The starting design was a 65-residue minibinder that laid two helices across its target, a phosphatidylethanolamine-binding protein from Lichtheimiaceae (possibly one domain of it). All structures and outcomes described here were computed, and none was measured.

Target sequence: MPLLTSEMNIELALKKAHIIPKFIPENFSSTTLLEIKYANDQDVALGNELNLQDTINPPDIFFLPADESEFYTLMLIDPDAPSAQDNHYSPFRHWIVTDIPGSSSQINGNTSNQLSSYYKPSPPKGTGFHRYIFFLYKQKGGKLDINNTSIPESRAKFDFQQFAKDNQLTLVGVNFFKASS

Starting binder sequence: DDDIEEFFEGLRELVEPFLARLRRRFRRNGDPEEYERELKRFMRFVERLAEQLERIAEEERRRRR

In silico complex, binder last:
Amino acid sequence: MPLLTSEMNIELALKKAHIIPKFIPENFSSTTLLEIKYANDQDVALGNELNLQDTINPPDIFFLPADESEFYTLMLIDPDAPSAQDNHYSPFRHWIVTDIPGSSSQINGNTSNQLSSYYKPSPPKGTGFHRYIFFLYKQKGGKLDINNTSIPESRAKFDFQQFAKDNQLTLVGVNFFKASS
Amino acid sequence: DDDIEEFFEGLRELVEPFLARLRRRFRRNGDPEEYERELKRFMRFVERLAEQLERIAEEERRRRR
Repeated sequence: MPLLTSEMNIELALKKAHIIPKFIPENFSSTTLLEIKYANDQDVALGNELNLQDTINPPDIFFLPADESEFYTLMLIDPDAPSAQDNHYSPFRHWIVTDIPGSSSQINGNTSNQLSSYYKPSPPKGTGFHRYIFFLYKQKGGKLDINNTSIPESRAKFDFQQFAKDNQLTLVGVNFFKASS
Repeated sequence: DDDIEEFFEGLRELVEPFLARLRRRFRRNGDPEEYERELKRFMRFVERLAEQLERIAEEERRRRR
């Protein structure tokens, strides 16, 4: 087992990747580990590099939240579209799954209530590494009233932070990987 | 600096509650083979997280001097 110090935590990884404070508040503290496994036994581990061919299909995700009686929302977001240096299509939404029961704790390509279907990571050639960030939120009011909430048809420039605010979502877990063409 | 002899597990506050919840979940279920599989998968996942956090910490130490 690798050696860890108190300085080696999830929030450090998020700060070093510039996800805190831009997309996540400075005072965020994770309460739920988000276990994400892609094809060929490839774990997502706080900014590791994955091969795009392993991310074509949705990953298997497992989490055990403190509030098993609540519902959860998962989002997959790329803030680096079309590139980190020129991100004018960002945030790009790749996946949104809502109303995940905390008691089931599993998410995959067959999970119901996919508000936005899985769109595989497809960074353009020559644009360098893109961050692919999974956000797990607790839904504070039970199941979402999706009939009164629409999302734009375009995946580009999706204001996921405003979506989370409008639906009273509370961030509880984050994980991410990097990939390039 | 990373004082290897003086561990403070940076993930302990997340790992210990997860393990407790995992035991509770599968105590209700009653399938010990499923529990063992999920435990092994989780511990491998934690190992991968810890390895990445160590790499990040080493890069930060090099940058500072």

Helix 1 ran from the target's N-terminal segment, past its Ile10 and Leu33, to its Leu64 loop. Helix 2 returned along the target's Glu35 strand and the loop from Asp43 to Leu46, ending near its Lys16. Nonpolar side chains filled the middle, flanked by salt bridges.

## Step 1: Positions 21 and 48

Mutating Arg21 to Leu and Arg48 to Val gave a design far inferior by the score. On helix 1, Arg21 had hydrogen-bonded to the backbone of target Leu64 and lain along Leu64, Pro65 and Ala66. Leucine kept only the packing against Leu64. On helix 2, Val48 still touched target Asp43. The reduced contact with the Leu64 loop may have contributed, but neither mutation was tested alone. The starting design remained the baseline.

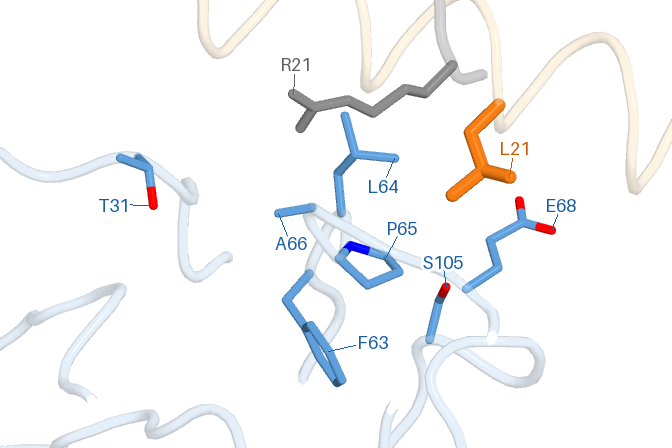
Arg21 to Leu near target Leu64, Pro65 and Ala66, with the old side chain gray, the new one orange and target residues blue. Throughout, dashed lines are the polar contacts of just the one model drawn; the description keeps to bonds found in a majority of the models.

## Step 2: Positions 14, 18 and 57

Together, Leu14 to Ile, Phe18 to Gln and Ala57 to Val were expected to enhance affinity. Ile14 kept the contacts with target Ile10, Ser30, Thr31 and Leu33 and added Thr32. Gln18 traded the ring's packing against target Phe62 and Leu64 for contact with Leu33 and a hydrogen bond to the Leu64 backbone. On helix 2, Val57 stayed against target Met8.

Binder Arg21 also gained a hydrogen bond to the backbone of target Thr31. These loops plausibly suit side chains that can pair with exposed backbone, though the credit could not be divided. All three mutations entered the baseline.

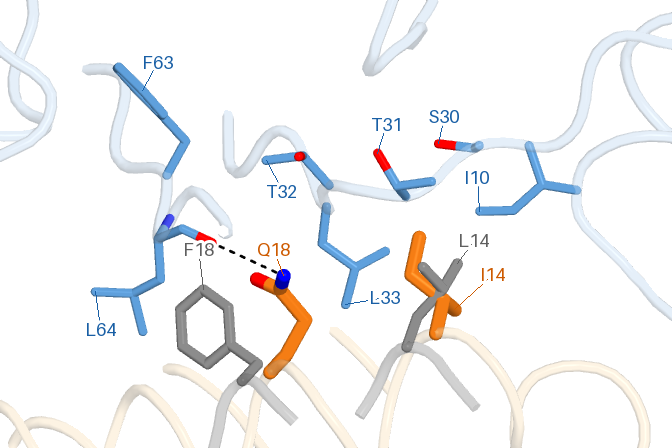
Leu14 to Ile and Phe18 to Gln beside target Ile10, Thr32, Leu33 and Leu64.

## Step 3: Positions 45 and 50

Phe45 to Tyr with Ala50 to Pro was expected to reduce affinity sharply, and the pair was dropped. Phe45 had rested on target Leu33, Leu34 and Glu35, and tyrosine added hydrogen bonds to the Leu34 backbone and Asn175. Pro50 only grazed target Leu4, alanine's former partner, while binder Glu9 and Gly10 lost contacts at target Thr5 and Ser6. Proline lacks the backbone NH that a helix uses, so strain in helix 2 may have outweighed the new bonds.

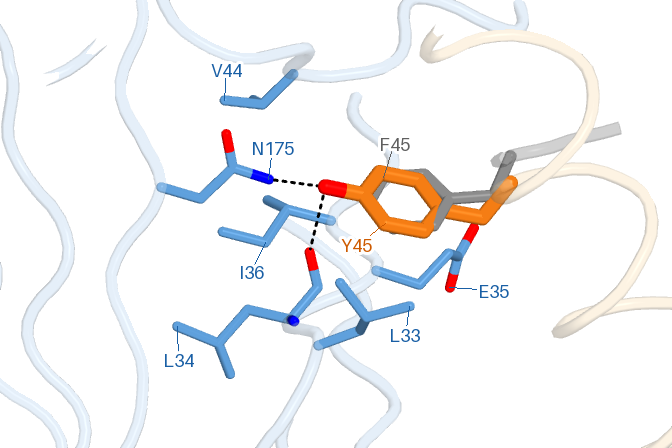
Phe45 to Tyr beside target Leu33, Leu34, Glu35 and Asn175.

## Step 4: Positions 8, 21 and 48

Phe8 to Arg, Arg21 to Ile and Arg48 to Val left predicted affinity about unchanged, so the baseline stood. Position 8 lost its contact with target Met1. Ile21 touched target Pro65 and Ala66 but made neither of arginine's backbone hydrogen bonds, and Val48 met target Asp43 without the salt bridge. Gains elsewhere, including a salt bridge from binder Arg28 to target Glu68, may have compensated. Neither replaced arginine appeared indispensable in this combination.

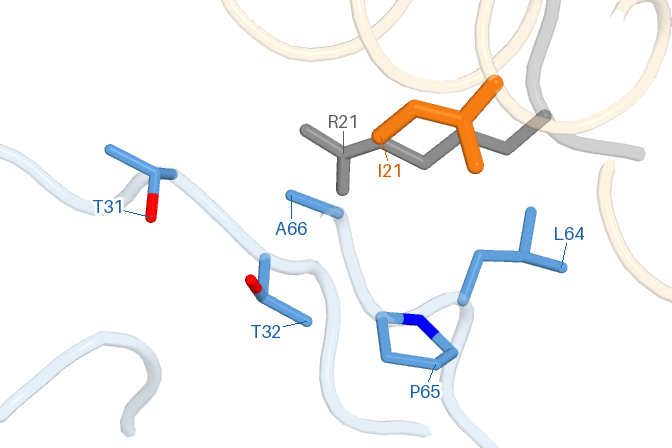
Arg21 to Ile near target Thr31, Leu64, Pro65 and Ala66.

## Step 5: Positions 45, 47 and 48

The design carrying Phe45 to Trp, Glu47 to Ile and Arg48 to Tyr was markedly inferior by the score and was set aside. Trp45 kept phenylalanine's partners, reached target Asp43 and hydrogen-bonded to the Val44 backbone. However, Ile47 lost contact with target Met1, and Tyr48 replaced the salt bridge to target Asp43 with packing against Asp43 and Ala45. Two larger rings one turn apart may have fitted poorly, but the contacts did not settle the cause.

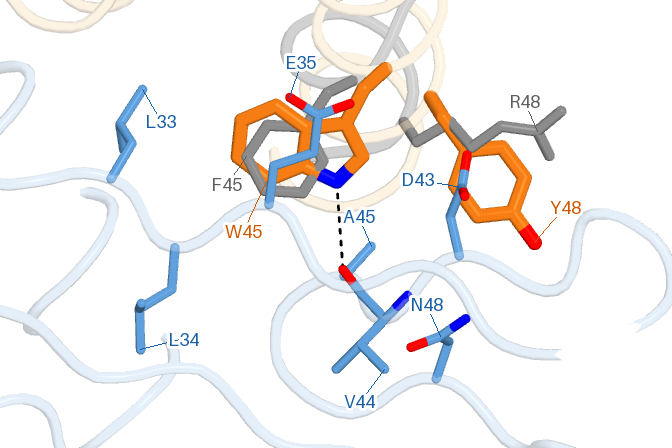
Phe45 to Trp and Arg48 to Tyr near target Leu33, Asp43, Val44 and Ala45.

## Step 6: Positions 48 and 49

With Arg48 to Lys and Leu49 to Ile, the design was roughly level with the baseline by the score. Lys48 only brushed target Asp43 and Ala45 and formed no salt bridge, while Ile49 covered target Ala45 and Leu46 as leucine had. This again suggested that the bridge from position 48 was dispensable. Neither mutation was kept.

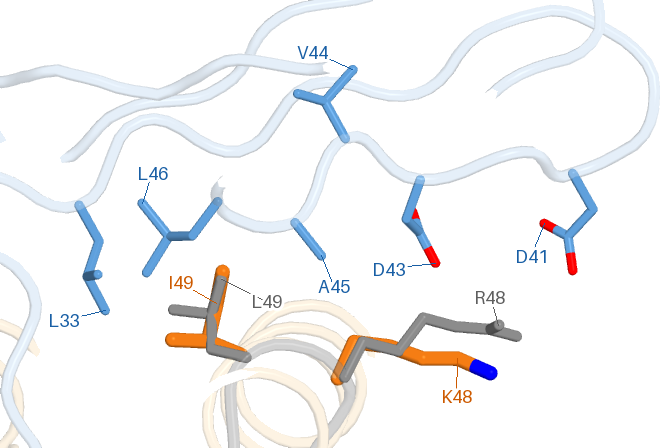
Leu49 to Ile and Arg48 to Lys beside target Asp43, Ala45 and Leu46.

## Step 7: Positions 18 and 50

Reverting Gln18 to Phe while mutating Ala50 to Leu was expected to reduce affinity. Phe18 regained target Phe62 and Leu64 at the cost of the Leu33 contact and the backbone hydrogen bond. Leu50 touched target Met8 as well as Leu4, but helix 1 lost contacts at target Thr5 and Ser6. The result fitted a preference for glutamine at 18, for a small residue at 50, or both. The baseline was retained.

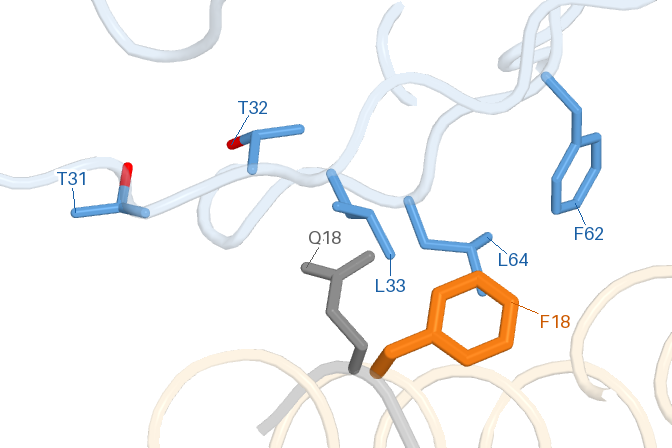
Gln18 to Phe among target Leu33, Phe62 and Leu64.

## Step 8: Positions 21 and 51

Arg21 to Ile paired with Glu51 to Pro proved far inferior by the score and was not carried forward. Ile21 lay against target Leu64 and Ala66 without arginine's hydrogen bonds, and Pro51 lost glutamate's contact with target Pro2. Because Ile21 had been tolerated in step 4, the proline within helix 2 was the likelier cause.

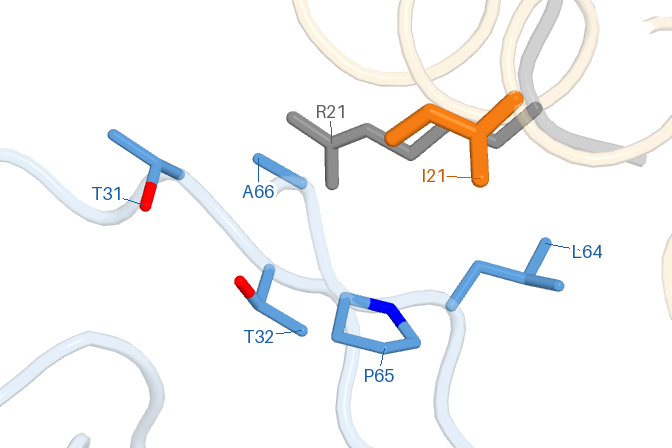
Arg21 to Ile beside target Leu64, Pro65 and Ala66.

## Step 9: Positions 26, 52 and 56

Phe26 to Trp, Gln52 to Trp and Ile56 to Val were expected to reduce affinity greatly, leaving the baseline in place. Trp26 lost contact with target Phe62. Trp52 hydrogen-bonded to the backbone of target Ala45 as well as Leu46, but no longer packed against Leu46. Ile56 had covered Leu12, Ala13 and Lys16 on a target helix, whereas the shorter valine scarcely reached Lys16. Lost nonpolar packing at any of these sites could have been responsible.

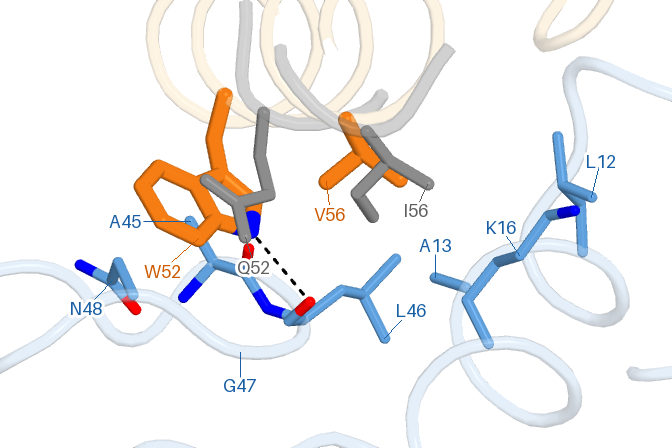
Gln52 to Trp and Ile56 to Val near target Leu12, Lys16, Ala45 and Leu46.

## Step 10: Positions 21, 42 and 47

Combining Arg21 to Tyr, Phe42 to Gly and Glu47 to Trp made the design much inferior by the score, and it was discarded. The old residues had touched the target's Leu64 loop, Leu33 and Met1, respectively. The mutant could not be placed reliably, so its contacts were unknown. Glycine removes a packing side chain and tends to loosen helices, which offered one possible explanation.

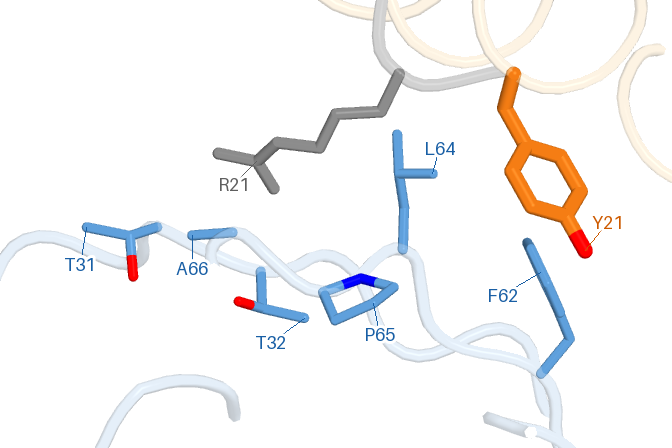
Arg21 to Tyr with target Thr31, Leu64, Pro65 and Ala66.

## Step 11: Positions 18, 47 and 50

Gln18 to Tyr, Glu47 to Phe and Ala50 to Leu came out inferior by the score. Tyr18 touched target Leu64 but gave up glutamine's hydrogen bond and its contact with target Leu33. Phe47 and Leu50 found no stable partners, where their predecessors had met target Met1 and Leu4. As in step 7, a ring at 18 came with leucine at 50, so their effects could not be separated. The baseline did not change.

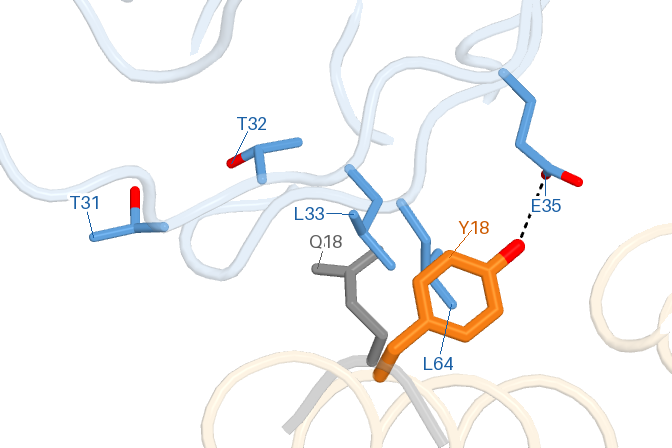
Gln18 to Tyr near target Thr32, Leu33 and Leu64.

## Step 12: Positions 7 and 49

Mutating Phe7 to Ile and Leu49 to Phe was expected to enhance affinity, and both joined the baseline. Position 7, early in helix 1, moved from target Met1 and Leu3 to Met8. Leu49 had touched only target Ala45 and Leu46, while phenylalanine also reached Ile10, Leu33 and Asn175. The ring appeared to fill a largely nonpolar pocket between several target segments, although Ile7 may also have helped.

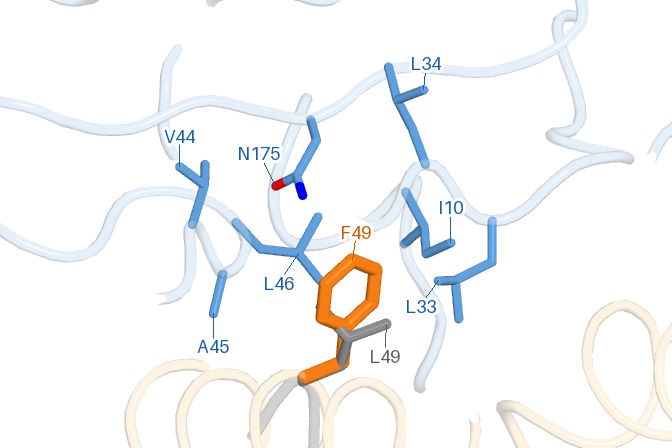
Leu49 to Phe among target Ile10, Leu33, Ala45, Leu46 and Asn175.

## Step 13: Positions 44, 49 and 52

Arg44 to Met, Phe49 to Trp and Gln52 to Leu were far inferior to the new baseline by the score, and none was adopted. Met44 removed a positive charge near target Lys37 but also the salt bridge to Asp43. Trp49 kept the pocket contacts and hydrogen-bonded to the backbone of target Val44. Leu52 lost both packing and a backbone hydrogen bond at target Leu46. The binder also shifted on the target, perhaps because of the larger ring or the missing polar anchors.

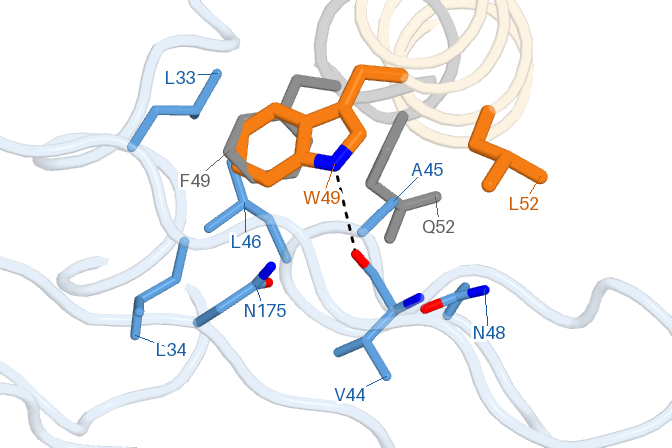
Phe49 to Trp and Gln52 to Leu near target Leu33, Val44, Ala45 and Leu46.

## Step 14: Positions 49 and 61

Returning Phe49 to Leu, along with Arg61 to Met, was expected to reduce affinity. Leucine held target Leu33, Ala45 and Leu46 but fell short of Ile10 and Asn175. Near the end of helix 2, Met61 lost arginine's contact with target Leu3. This supported the value of the ring at 49 without isolating it, and the baseline stayed.

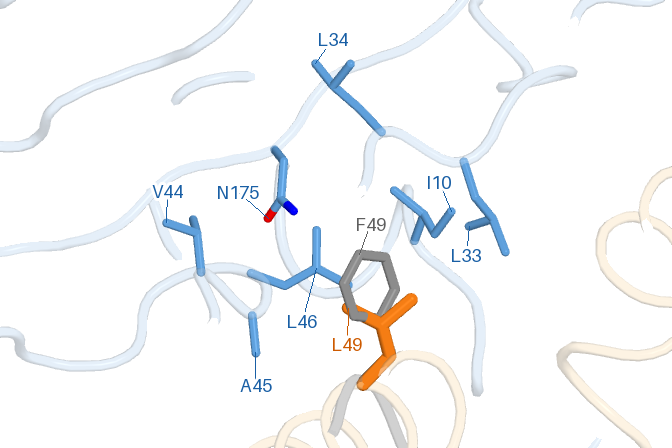
Phe49 to Leu among target Ile10, Leu33, Leu46 and Asn175.

## Step 15: Positions 22 and 61

Leu22 to Phe with Arg61 to Ile was inferior by the score and was not kept. Phe22 touched target Leu64, as leucine had. Ile61 left target Leu3 and only skimmed Leu4, while binder Val57 and Glu60 also lost Leu3. New hydrogen bonds from binder Arg25 to the backbone of target Gly102 and Ser103 seemingly did not compensate. Both replacements of Arg61 had lost the Leu3 contact, hinting that it mattered.

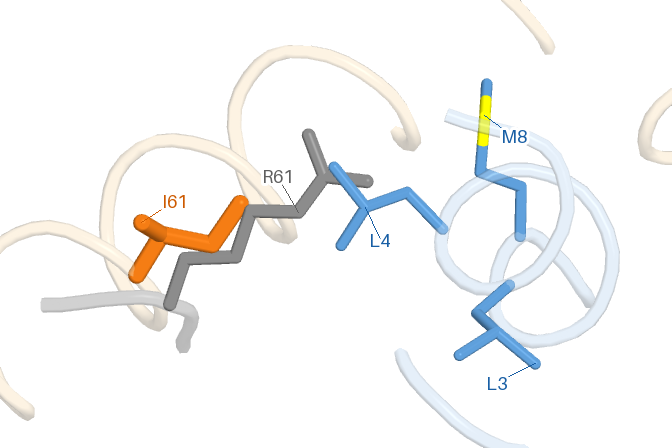
Arg61 to Ile near target Leu3, Leu4 and Met8.

## The final design and what the target favors

The best design came from step 12 and carried Phe7 to Ile, Leu14 to Ile, Phe18 to Gln, Leu49 to Phe and Ala57 to Val. It was far superior to the start by the score, with a confidently predicted interface.

Final binder sequence: DDDIEEIFEGLREIVEPQLARLRRRFRRNGDPEEYERELKRFMRFVERFAEQLERIVEEERRRRR

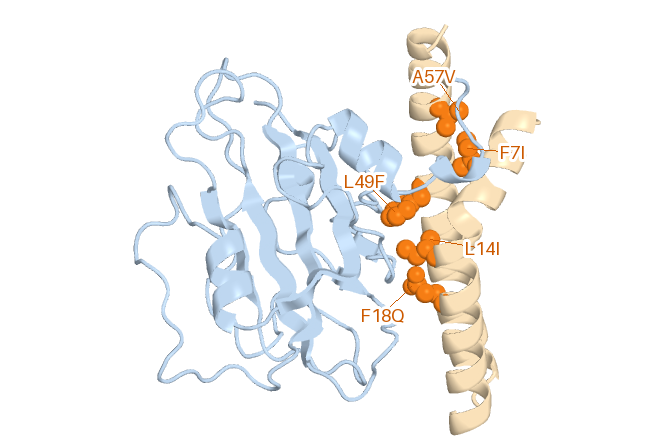
The final complex, with the target pale blue, the binder pale orange and the side chains that differ from the start as orange spheres.

Mutations always came in groups, so preferences at single positions remained inferences. The predictions favored a nonpolar center, with binder Phe49 between target Ile10, Leu33, Leu46 and Asn175, and binder Ile14 and Phe42 also on Leu33. Branched nonpolar residues suited the target's N-terminal region, with binder Ile7 and Val57 on Met8 and binder Ile56 on the Leu12 helix. Around these, the best model used binder Gln18, Arg21 and Gln52 to hydrogen-bond to loop backbone, and the long Arg61 to reach target Leu3. Positions 21 and 48 tolerated change in some combinations.

The predictions disfavored combinations that put proline or glycine within helix 2, enlarged the rings at 45 or 49, replaced Gln52 or Arg61, or paired an aromatic residue at 18 with leucine at 50. Extra hydrogen bonds from bulkier rings were not enough to rescue any of those designs.